Designing a minibinder against a Maricaulis STAS/SEC14 domain protein

A methionine on one of the target's helices lies where two helices of the starting binder come together, flanked by hydrophobic side chains and a few charged ones. The target is a STAS/SEC14 domain-containing protein from an unclassified Maricaulis, possibly a single domain of it, and the binder has 72 residues.

Target: MSSVIPAREPNNLVREVFSGPLNRDTLVTRIDGLIDKLGQARCFLIDLSDCDFELTAGEFMAVIDTWFERLGTTAPTALIFHPENHRDQAMLFETKGFLLGSRLKTFTSEKEAASWLEERCSLSSPEQLRI

Starting design: VNFGFSKKELGEKFQEVLKEIEEIFKKNPGIFGIKLYIKELKEMWEITKDNEEKLSRALRFAERLRDYLRKR

Predicted complex (target, then binder):
């Protein structure tokens, strides 16, 4: 018996799912893990929709700053937030994203996030634009 | 085609929205992140005030943020 594992994606998309309670320290640890993949990844899809954010607004903004400075400047990144539970977090990200450019964007739909990334990640070949 | 607002007029409208958000803060200081939003809007002003296109986009964002905060 073996698991079925899809063929490795040629565009080096990194997909991560964060879940459960996240405070400042655990979120920074997760960001460090993503940063270890810089240089190999062409884009990031990060699903935060199942997280419970246990941060003050100031803590969250500081983490956002780190995220934009280290990940948002090197590879396009799509973040997926829960549409009801994460309105505050998504709005803080959107506000900071305006100041720091468009390399990181927030979504409430994995389908929309994936579509946005395909336009930004698959530019090395016309065939990569087709799914 | 030009849609009628000069950089000066856009700047005045941006400052009006910022004042409205500051009034929301005075009435509801416990809104998550409200002081941080005000700080970020002031920075947004500083980096966009000299570019009409960027300031226009900043104004539309600030208006959306104001409307979001009013619902809180």
């Amino acid at each position: 018996m073996s698991s079925v594992i899809p063929a490795r994606e040629p565009n080096n998309l990194v997909r991560e799912v964060f879940s459960g309670p996240l405070n400042r320290d655990t979120l920074v640890t997760r960001i460090d893990g993503l940063i270890d993949k810089l240089g190999q990844a062409r884009c990031f899809l990060i699903d935060l929709s199942d997280c419970d954010f246990e941060l003050t607004a100031g803590e969250f903004m500081a983490v956002i700053d780190t995220w934009f400075e280290r990940l948002g400047t090197t590879a396009p990144t799509a973040l997926i937030f829960h549409p009801e539970n994460h309105r505050d977090q998504a709005m803080l990200f959107e506000t900071k994203g305006f100041l720091l450019g468009s390399r990181l964007k927030t979504f409430t739909s994995e389908k929309e996030a994936a579509s946005w990334l395909e336009e930004r990640c698959s530019l090395s070949s016309p065939e990569q634009l087709r799914i | 085609v030009n849609f009628g607002f000069s950089k000066k007029e856009l700047g005045e409208k941006f400052q009006e929205v910022l004042k409205e958000i500051e009034e929301i803060f005075k009435k509801n200081p416990g809104i998550f992140g409200i002081k941080l939003y005000i700080k970020e809007l002031k920075e947004m002003w500083e980096i966009t005030k000299d570019n009409e296109e960027k300031l226009s986009r900043a104004l539309r964002f600030a208006e959306r943020l104001r409307d979001y905060l009013r619902k809180r």

All structures and binding effects here are computed, not measured, and may be mistaken.

That methionine is target M91, covered at the start by binder Y37 from helix 2 and by L65 and Y68 from helix 3. Binder F32 reaches from a loop to target T56, A57, D88 and L92, while binder R72 forms a salt bridge with D88. Further along, binder E40, M44 and F61 meet the target stretch from E94 to L99. Every substitution is in the binder, and each design is made from, and compared with, the best design so far.

Here's the takeaway for E16K+L65N: predicted binding improves. Position 16, on helix 1, has no lasting contact with the target before or after. N65 lies against target M91 as the leucine did. The gains are elsewhere, with binder F32 reaching target F60 and Q89 and binder L69 reaching M91, though Y37 and Y68 each lose a hydrogen bond to the target backbone. The binder may be seating differently, but this design cannot separate the substitutions. Both are carried forward.

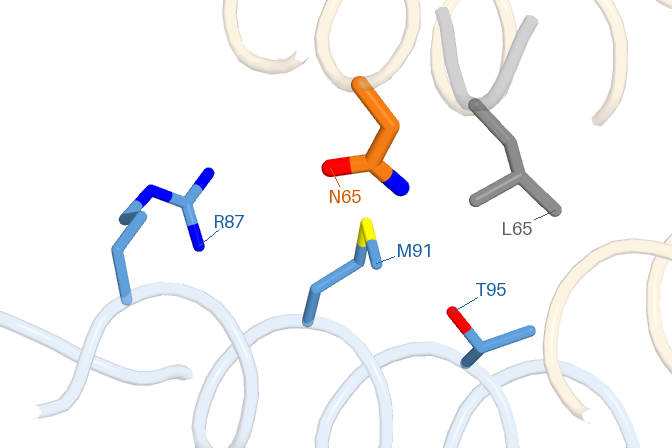
L65N near target R87, M91 and T95, with the old side chain in gray, the new one in orange and target residues in blue. Here and below, any dashes link polar atoms that lie close in one sampled model; a bond that most other predictions lack is treated as absent in the text.

The way I see it, Y37F+N65L is a large predicted loss for binding. F37, on helix 2, keeps the tyrosine's contacts with target M91 and T95 and adds L92, so local packing does not explain the drop. With leucine back at 65, binder F32 loses target F60 and Q89, and binder L69 loses M91. The reversal may be part of the cost, and the missing hydroxyl cannot be judged separately.

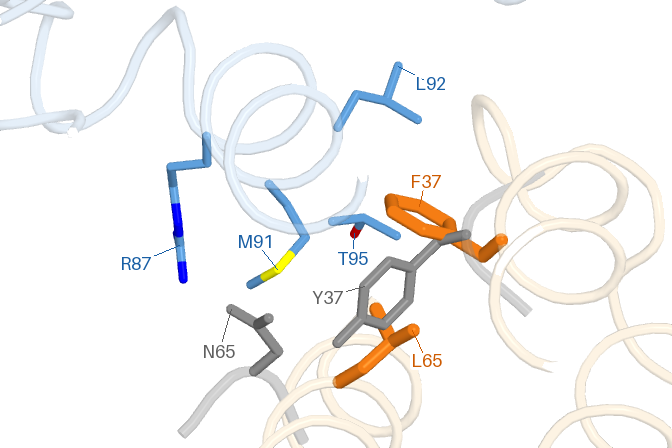
Y37F and N65L beside target R87, M91, L92 and T95.

With F32M introduced, the binder's computed affinity for the target falls sharply. The phenylalanine fits among target T56, A57, F60, D88, Q89 and L92, whereas methionine holds only L92. Binder L36 also slips off target A57. A thin, flexible side chain seems a poor replacement for a flat ring that touches both sides of this pocket.

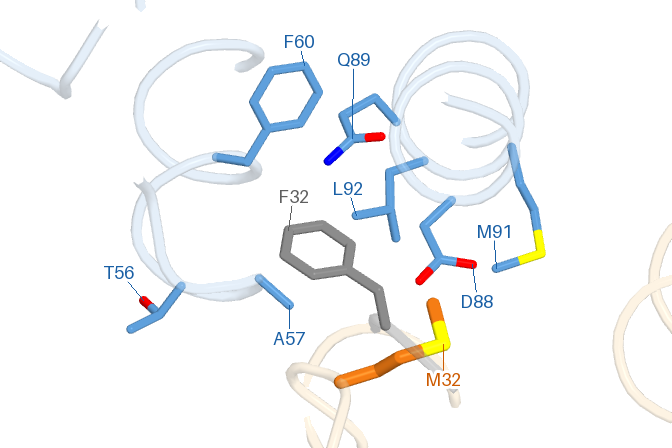
F32M among target T56, A57, F60, D88, Q89, M91 and L92.

When I31N+F32W is introduced, the modelled complex is much weaker. Binder I31 only grazes target D88 beforehand, while F32 fills the pocket. The variant cannot be placed reliably on the target, so its contacts are unknown. A bulkier ring or an altered loop could be responsible.

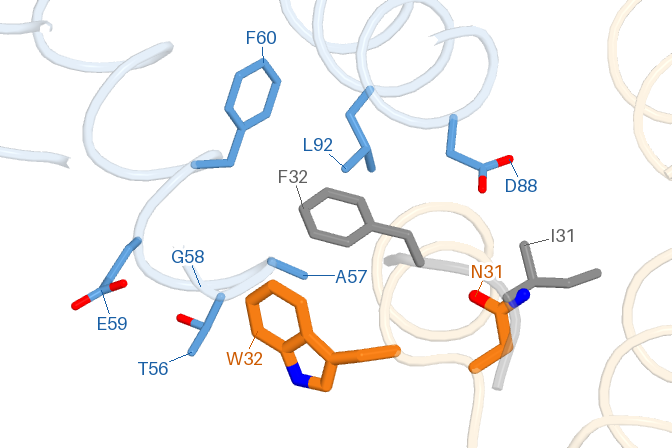
F32W and I31N laid onto the earlier design's pose, near target T56, A57, F60, D88 and L92.

As a result of L36E, predicted affinity increases. On helix 2, glutamate lies against target A57 and M61 just as leucine did. Nearby, binder F32 gains a backbone hydrogen bond to target D88, binder I31 settles against D88 and binder Y37 regains target L92, although binder Y68 loses its hydrogen bond to D88. Glutamate may supply enough packing through its carbon stem while leaving its charge in water. E36 is carried forward.

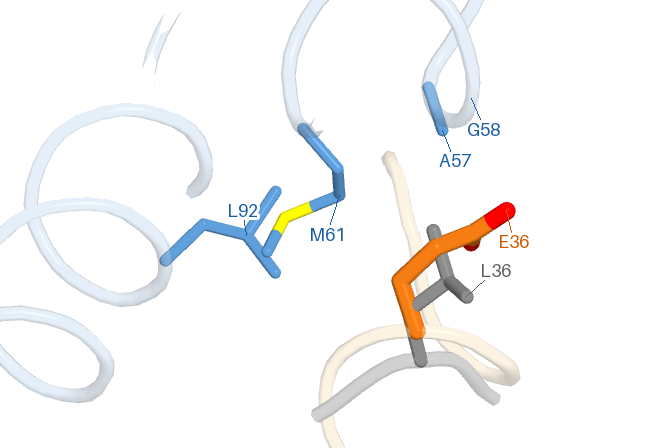
L36E beside target A57, G58, M61 and L92.

Here's the takeaway for E40D+N65L: predicted binding holds steady. In the best design so far, binder E40 lies along target M61, T95, K96 and L99 and bonds to the K96 backbone, and binder N65 now donates or accepts a hydrogen bond at target T95. The shorter D40 gives up M61 and T95 but forms a salt bridge with K96. L65 keeps target M91 and cannot make the hydrogen bond. Gains and losses may cancel, and neither substitution is kept.

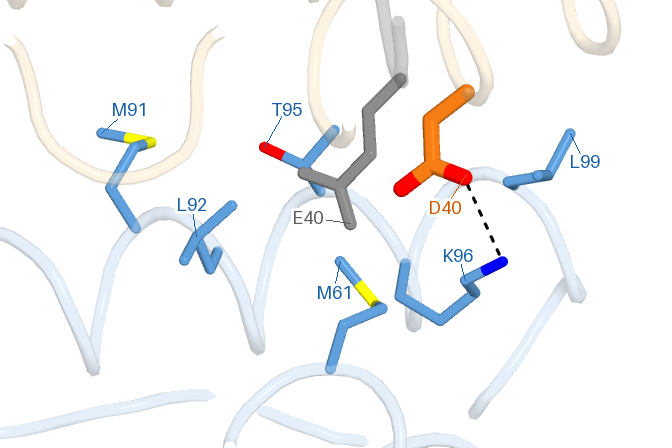
E40D near target M61, T95, K96 and L99.

The way I see it, F61H is a non-event for predicted binding. On helix 3, the phenylalanine rests on target E94, T95 and F98. Histidine touches only T95, but hydrogen-bonds to it. Either that bond compensates or the original packing is worth little. F61 stays.

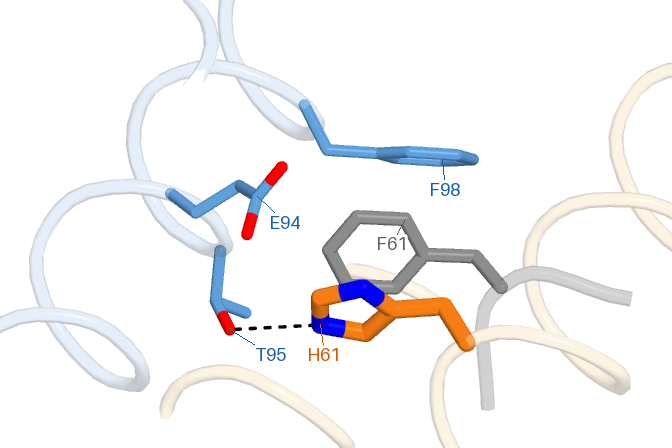
F61H next to target E94, T95 and F98.

With N65L introduced alone, computed affinity falls. Leucine still covers target M91 but drops the hydrogen bond to T95, and new contacts from binder E36 to target G58 and from binder E40 to target K96 do not make up for it. A small polar side chain seems better suited to this spot beside a threonine. The result also suggests that D40 offsets a real cost in E40D+N65L.

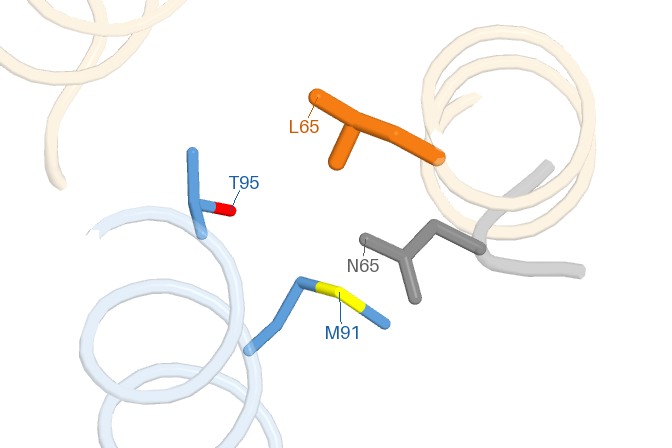
N65L beside target M91 and T95.

When E40N+L69F is introduced, the modelled complex is far weaker. N40 retains only target L99, with neither glutamate's reach nor aspartate's charge for target K96. On helix 3, F69 merely brushes target D88 and M91, where leucine sat firmly on M91. Binder N65 and Y68 also lose their hydrogen bonds to target T95 and R87. Either substitution could account for the decline.

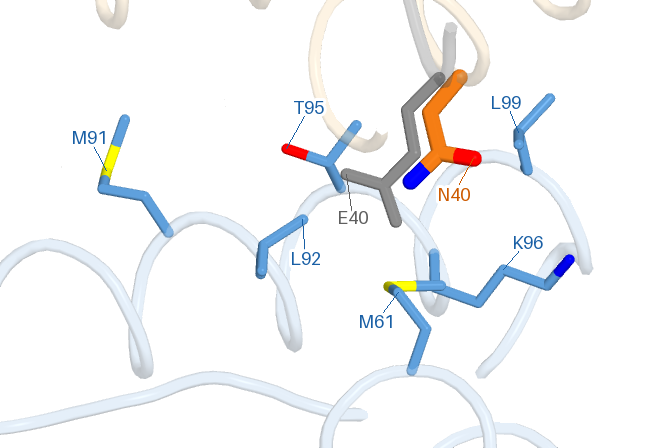
E40N near target M61, T95, K96 and L99.

As a result of I31T+K71V, predicted affinity holds. Threonine in the loop loosens the isoleucine's contact with target D88, and position 71 only skims target R87 as either lysine or valine. Both positions appear peripheral, and the pair is not adopted.

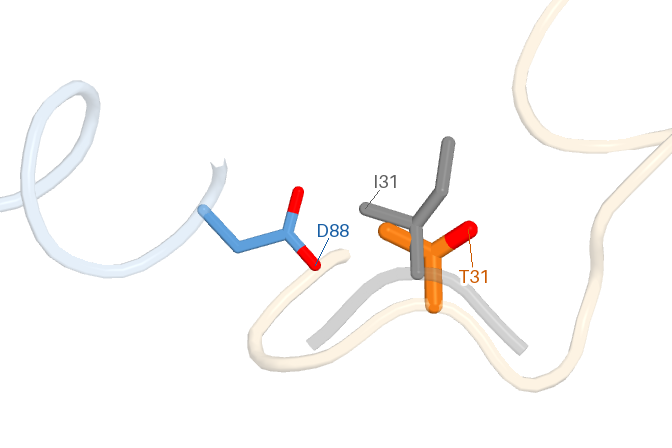
I31T beside target D88.

Here's the takeaway for E36R+Y68N: predicted binding deteriorates badly. R36 keeps target M61 and trades A57 for G58. N68 has no stable contact, whereas the tyrosine lay on target R87 and M91 and made a backbone hydrogen bond with R87. Binder E40 also loses target M61 and its bond to the K96 backbone. The charge reversal and the missing ring are both plausible causes.

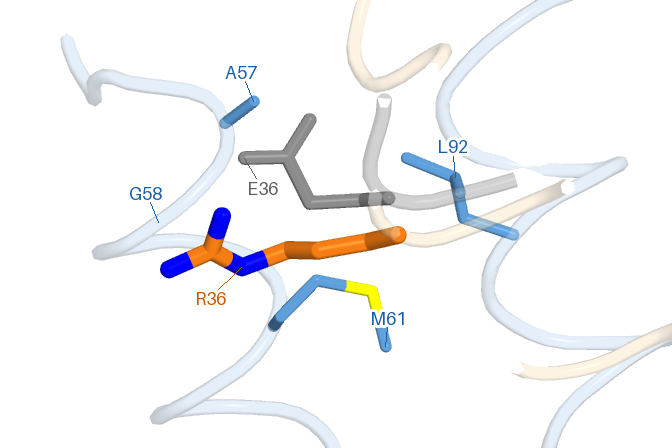
E36R near target A57, G58, M61 and L92.

The way I see it, E36Y+F61V makes no real difference to predicted binding. Y36 keeps target A57 and M61 and adds G58. V61 loses target F98 and hardly reaches E94 and T95. The larger side chain at 36 might offset the smaller one at 61, or position 61 may simply matter little. Neither is kept.

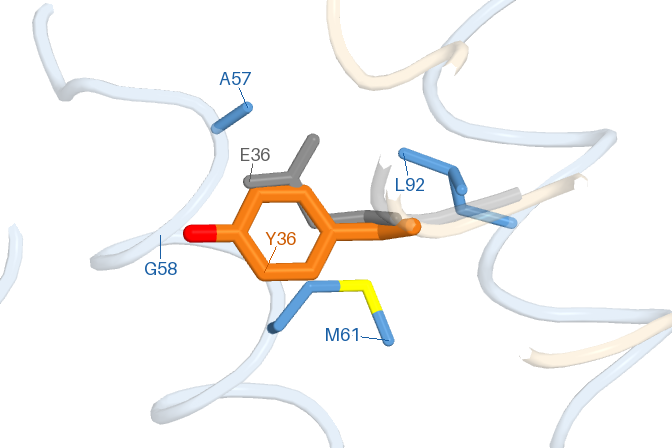
E36Y near target A57, G58, M61 and L92.

With F61S+Y68F introduced, computed affinity holds steady. S61 has no persistent contact, and F68 only grazes target R87, without the tyrosine's hold on M91. Binder T48 picks up target F98, perhaps compensating. Histidine, valine and serine have now all appeared at 61 without a net cost, which suggests a permissive position. Lost contacts at 68 alone also seem insufficient to explain E36R+Y68N. The best design so far is unchanged.

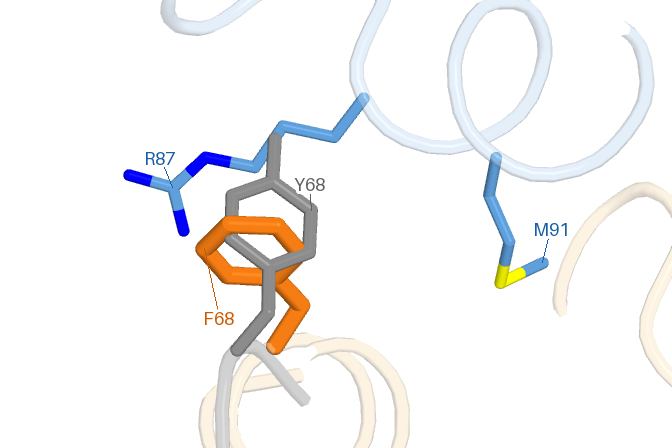
Y68F beside target R87 and M91.

When R72I is introduced, the modelled complex is much weaker. The binder's C-terminal arginine forms a salt bridge with target D88, despite lying near the positive charge of target R87. Isoleucine makes no lasting contact, and binder Y68 loses its backbone hydrogen bond to R87. The salt bridge probably secures this end of helix 3 and outweighs the nearby repulsion.

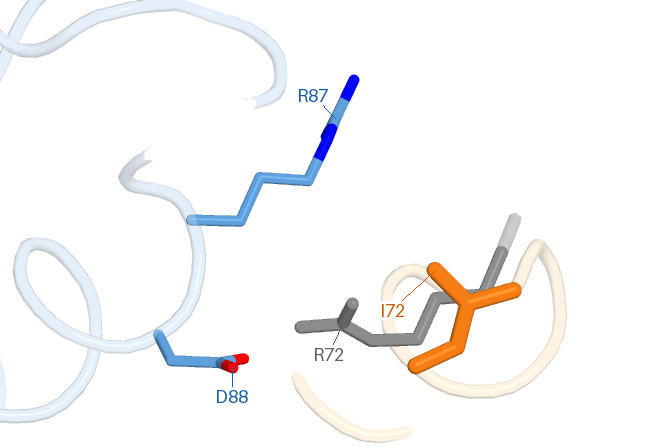
R72I near target R87 and D88.

As a result of E40M+I47K, predicted affinity increases. M40 keeps the glutamate's packing against target M61, T95, K96 and L99 and adds L92, while giving up the hydrogen bond to the K96 backbone. Position 47, further along helix 2, only brushes target L99 either way. A long nonpolar side chain suits this largely hydrophobic patch, so M40 is the likelier contributor, though it is not isolated. Both substitutions are carried forward.

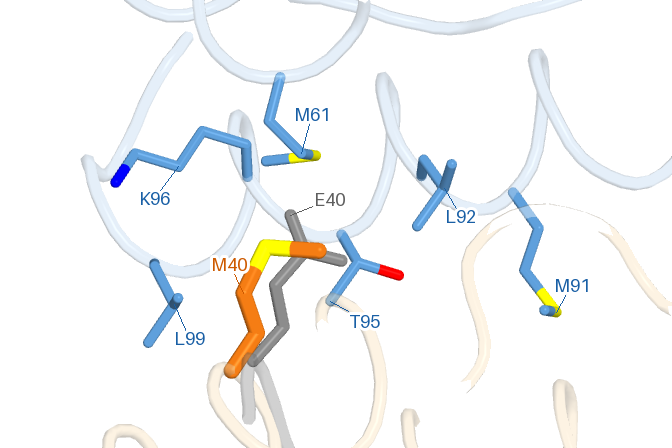
E40M among target M61, M91, L92, T95, K96 and L99.

Here's the takeaway for F32W+M40E: predicted binding deteriorates steeply. W32 touches the same pocket residues as phenylalanine, but the backbone hydrogen bond to target D88 gives way to a bond with the backbone of target L55. E40 forms a salt bridge with target K96 and no longer covers L92, T95 or L99. That lost packing may hurt, and tryptophan's bulk is also suspect, since both designs containing it fare poorly.

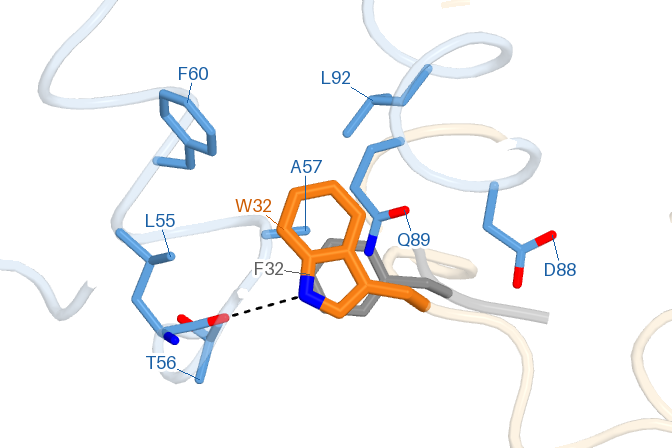
F32W among target L55, T56, A57, F60, D88, Q89 and L92.

The way I see it, R72Y is a loss for predicted binding. Tyrosine replaces the salt bridge to target D88 with a hydrogen bond. Elsewhere, binder F32 loses its bond to D88, Y37 leaves target L92 and N65 loses its bond to target T95. The drop is milder than with isoleucine, albeit from a different parent, which fits a neutral hydrogen bond partly standing in for a charge pair.

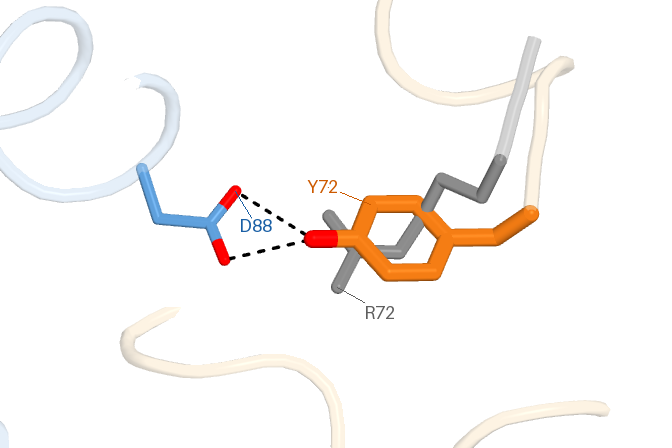
R72Y beside target D88, with the old binder laid onto the new pose.

With E36L+M40N introduced, computed affinity falls a long way. L36 touches target A57 and M61 as before, but it undoes an earlier gain. N40 shrinks the methionine's broad contact to target L99 alone. Binder M44 also loses L99, and N65 its bond to target T95. Both substitutions probably contribute, with asparagine again looking too short and polar for this patch.

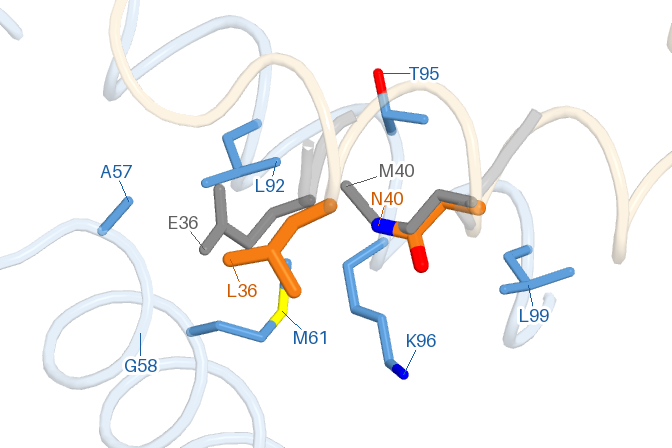
M40N and E36L near target A57, M61, L92, T95, K96 and L99.

When E36R+L69F is introduced, the modelled complex is far weaker. R36 retains target M61 but loses A57, and F69 makes only glancing contact with target M91. As in the other F69 design, binder N65 and Y68 lose their hydrogen bonds to target T95 and R87, hinting that the ring displaces helix 3. Each substitution also appears in another poor design, but neither is tested alone.

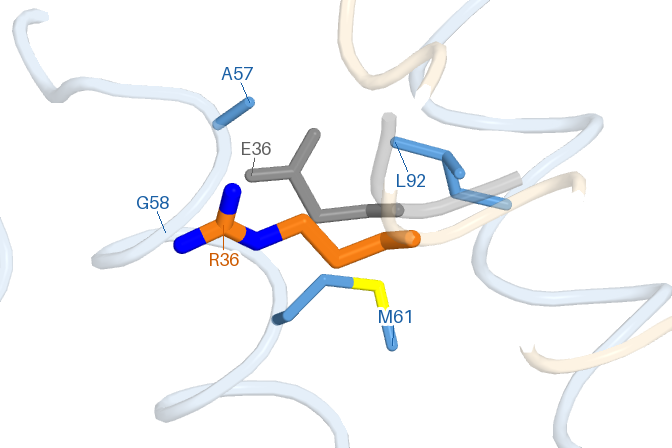
E36R beside target A57, G58, M61 and L92.

The best design overall carries E16K+L36E+E40M+I47K+L65N. Its modelled interface is confident, and it is predicted to bind far better than the starting design.

Final design: VNFGFSKKELGEKFQKVLKEIEEIFKKNPGIFGIKEYIKMLKEMWEKTKDNEEKLSRALRFAERNRDYLRKR

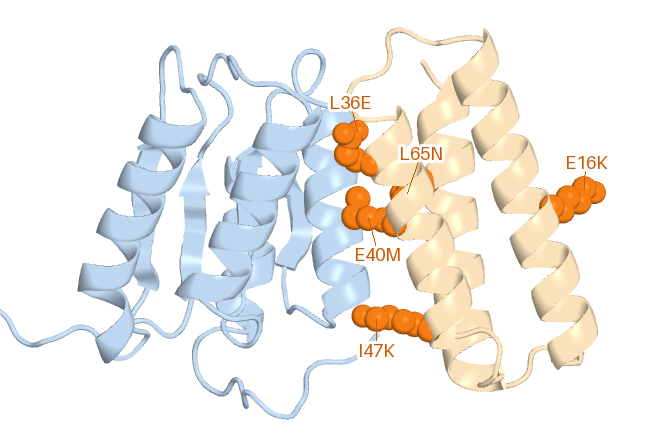
The final complex, with the target in pale blue, the binder in pale orange and the side chains that differ from the start as orange spheres.

The predictions favor a binder that holds the region around target D88 from two directions: phenylalanine at binder position 32, in the pocket lined by target A57, F60 and L92, and arginine at 72, paired with D88 itself. Along helix 2 they favor glutamate over leucine at 36, against target A57 and M61, and probably methionine at 40, spanning target M61, L92, T95, K96 and L99. Around target M91 they favor a small polar asparagine at binder 65, within reach of target T95, alongside the retained binder Y37, Y68 and L69. Binder positions 31, 61 and 71 look tolerant, phenylalanine may serve at 68, and the lysines at 16 and 47 have no demonstrated role.

On single-substitution evidence, the predictions argue against methionine at binder 32, leucine at 36 or 65, and isoleucine or tyrosine at 72. Binder W32, R36, F37, N40, N68 and F69 are also best avoided, with less certainty, because each appears only in paired substitutions with much weaker predicted binding.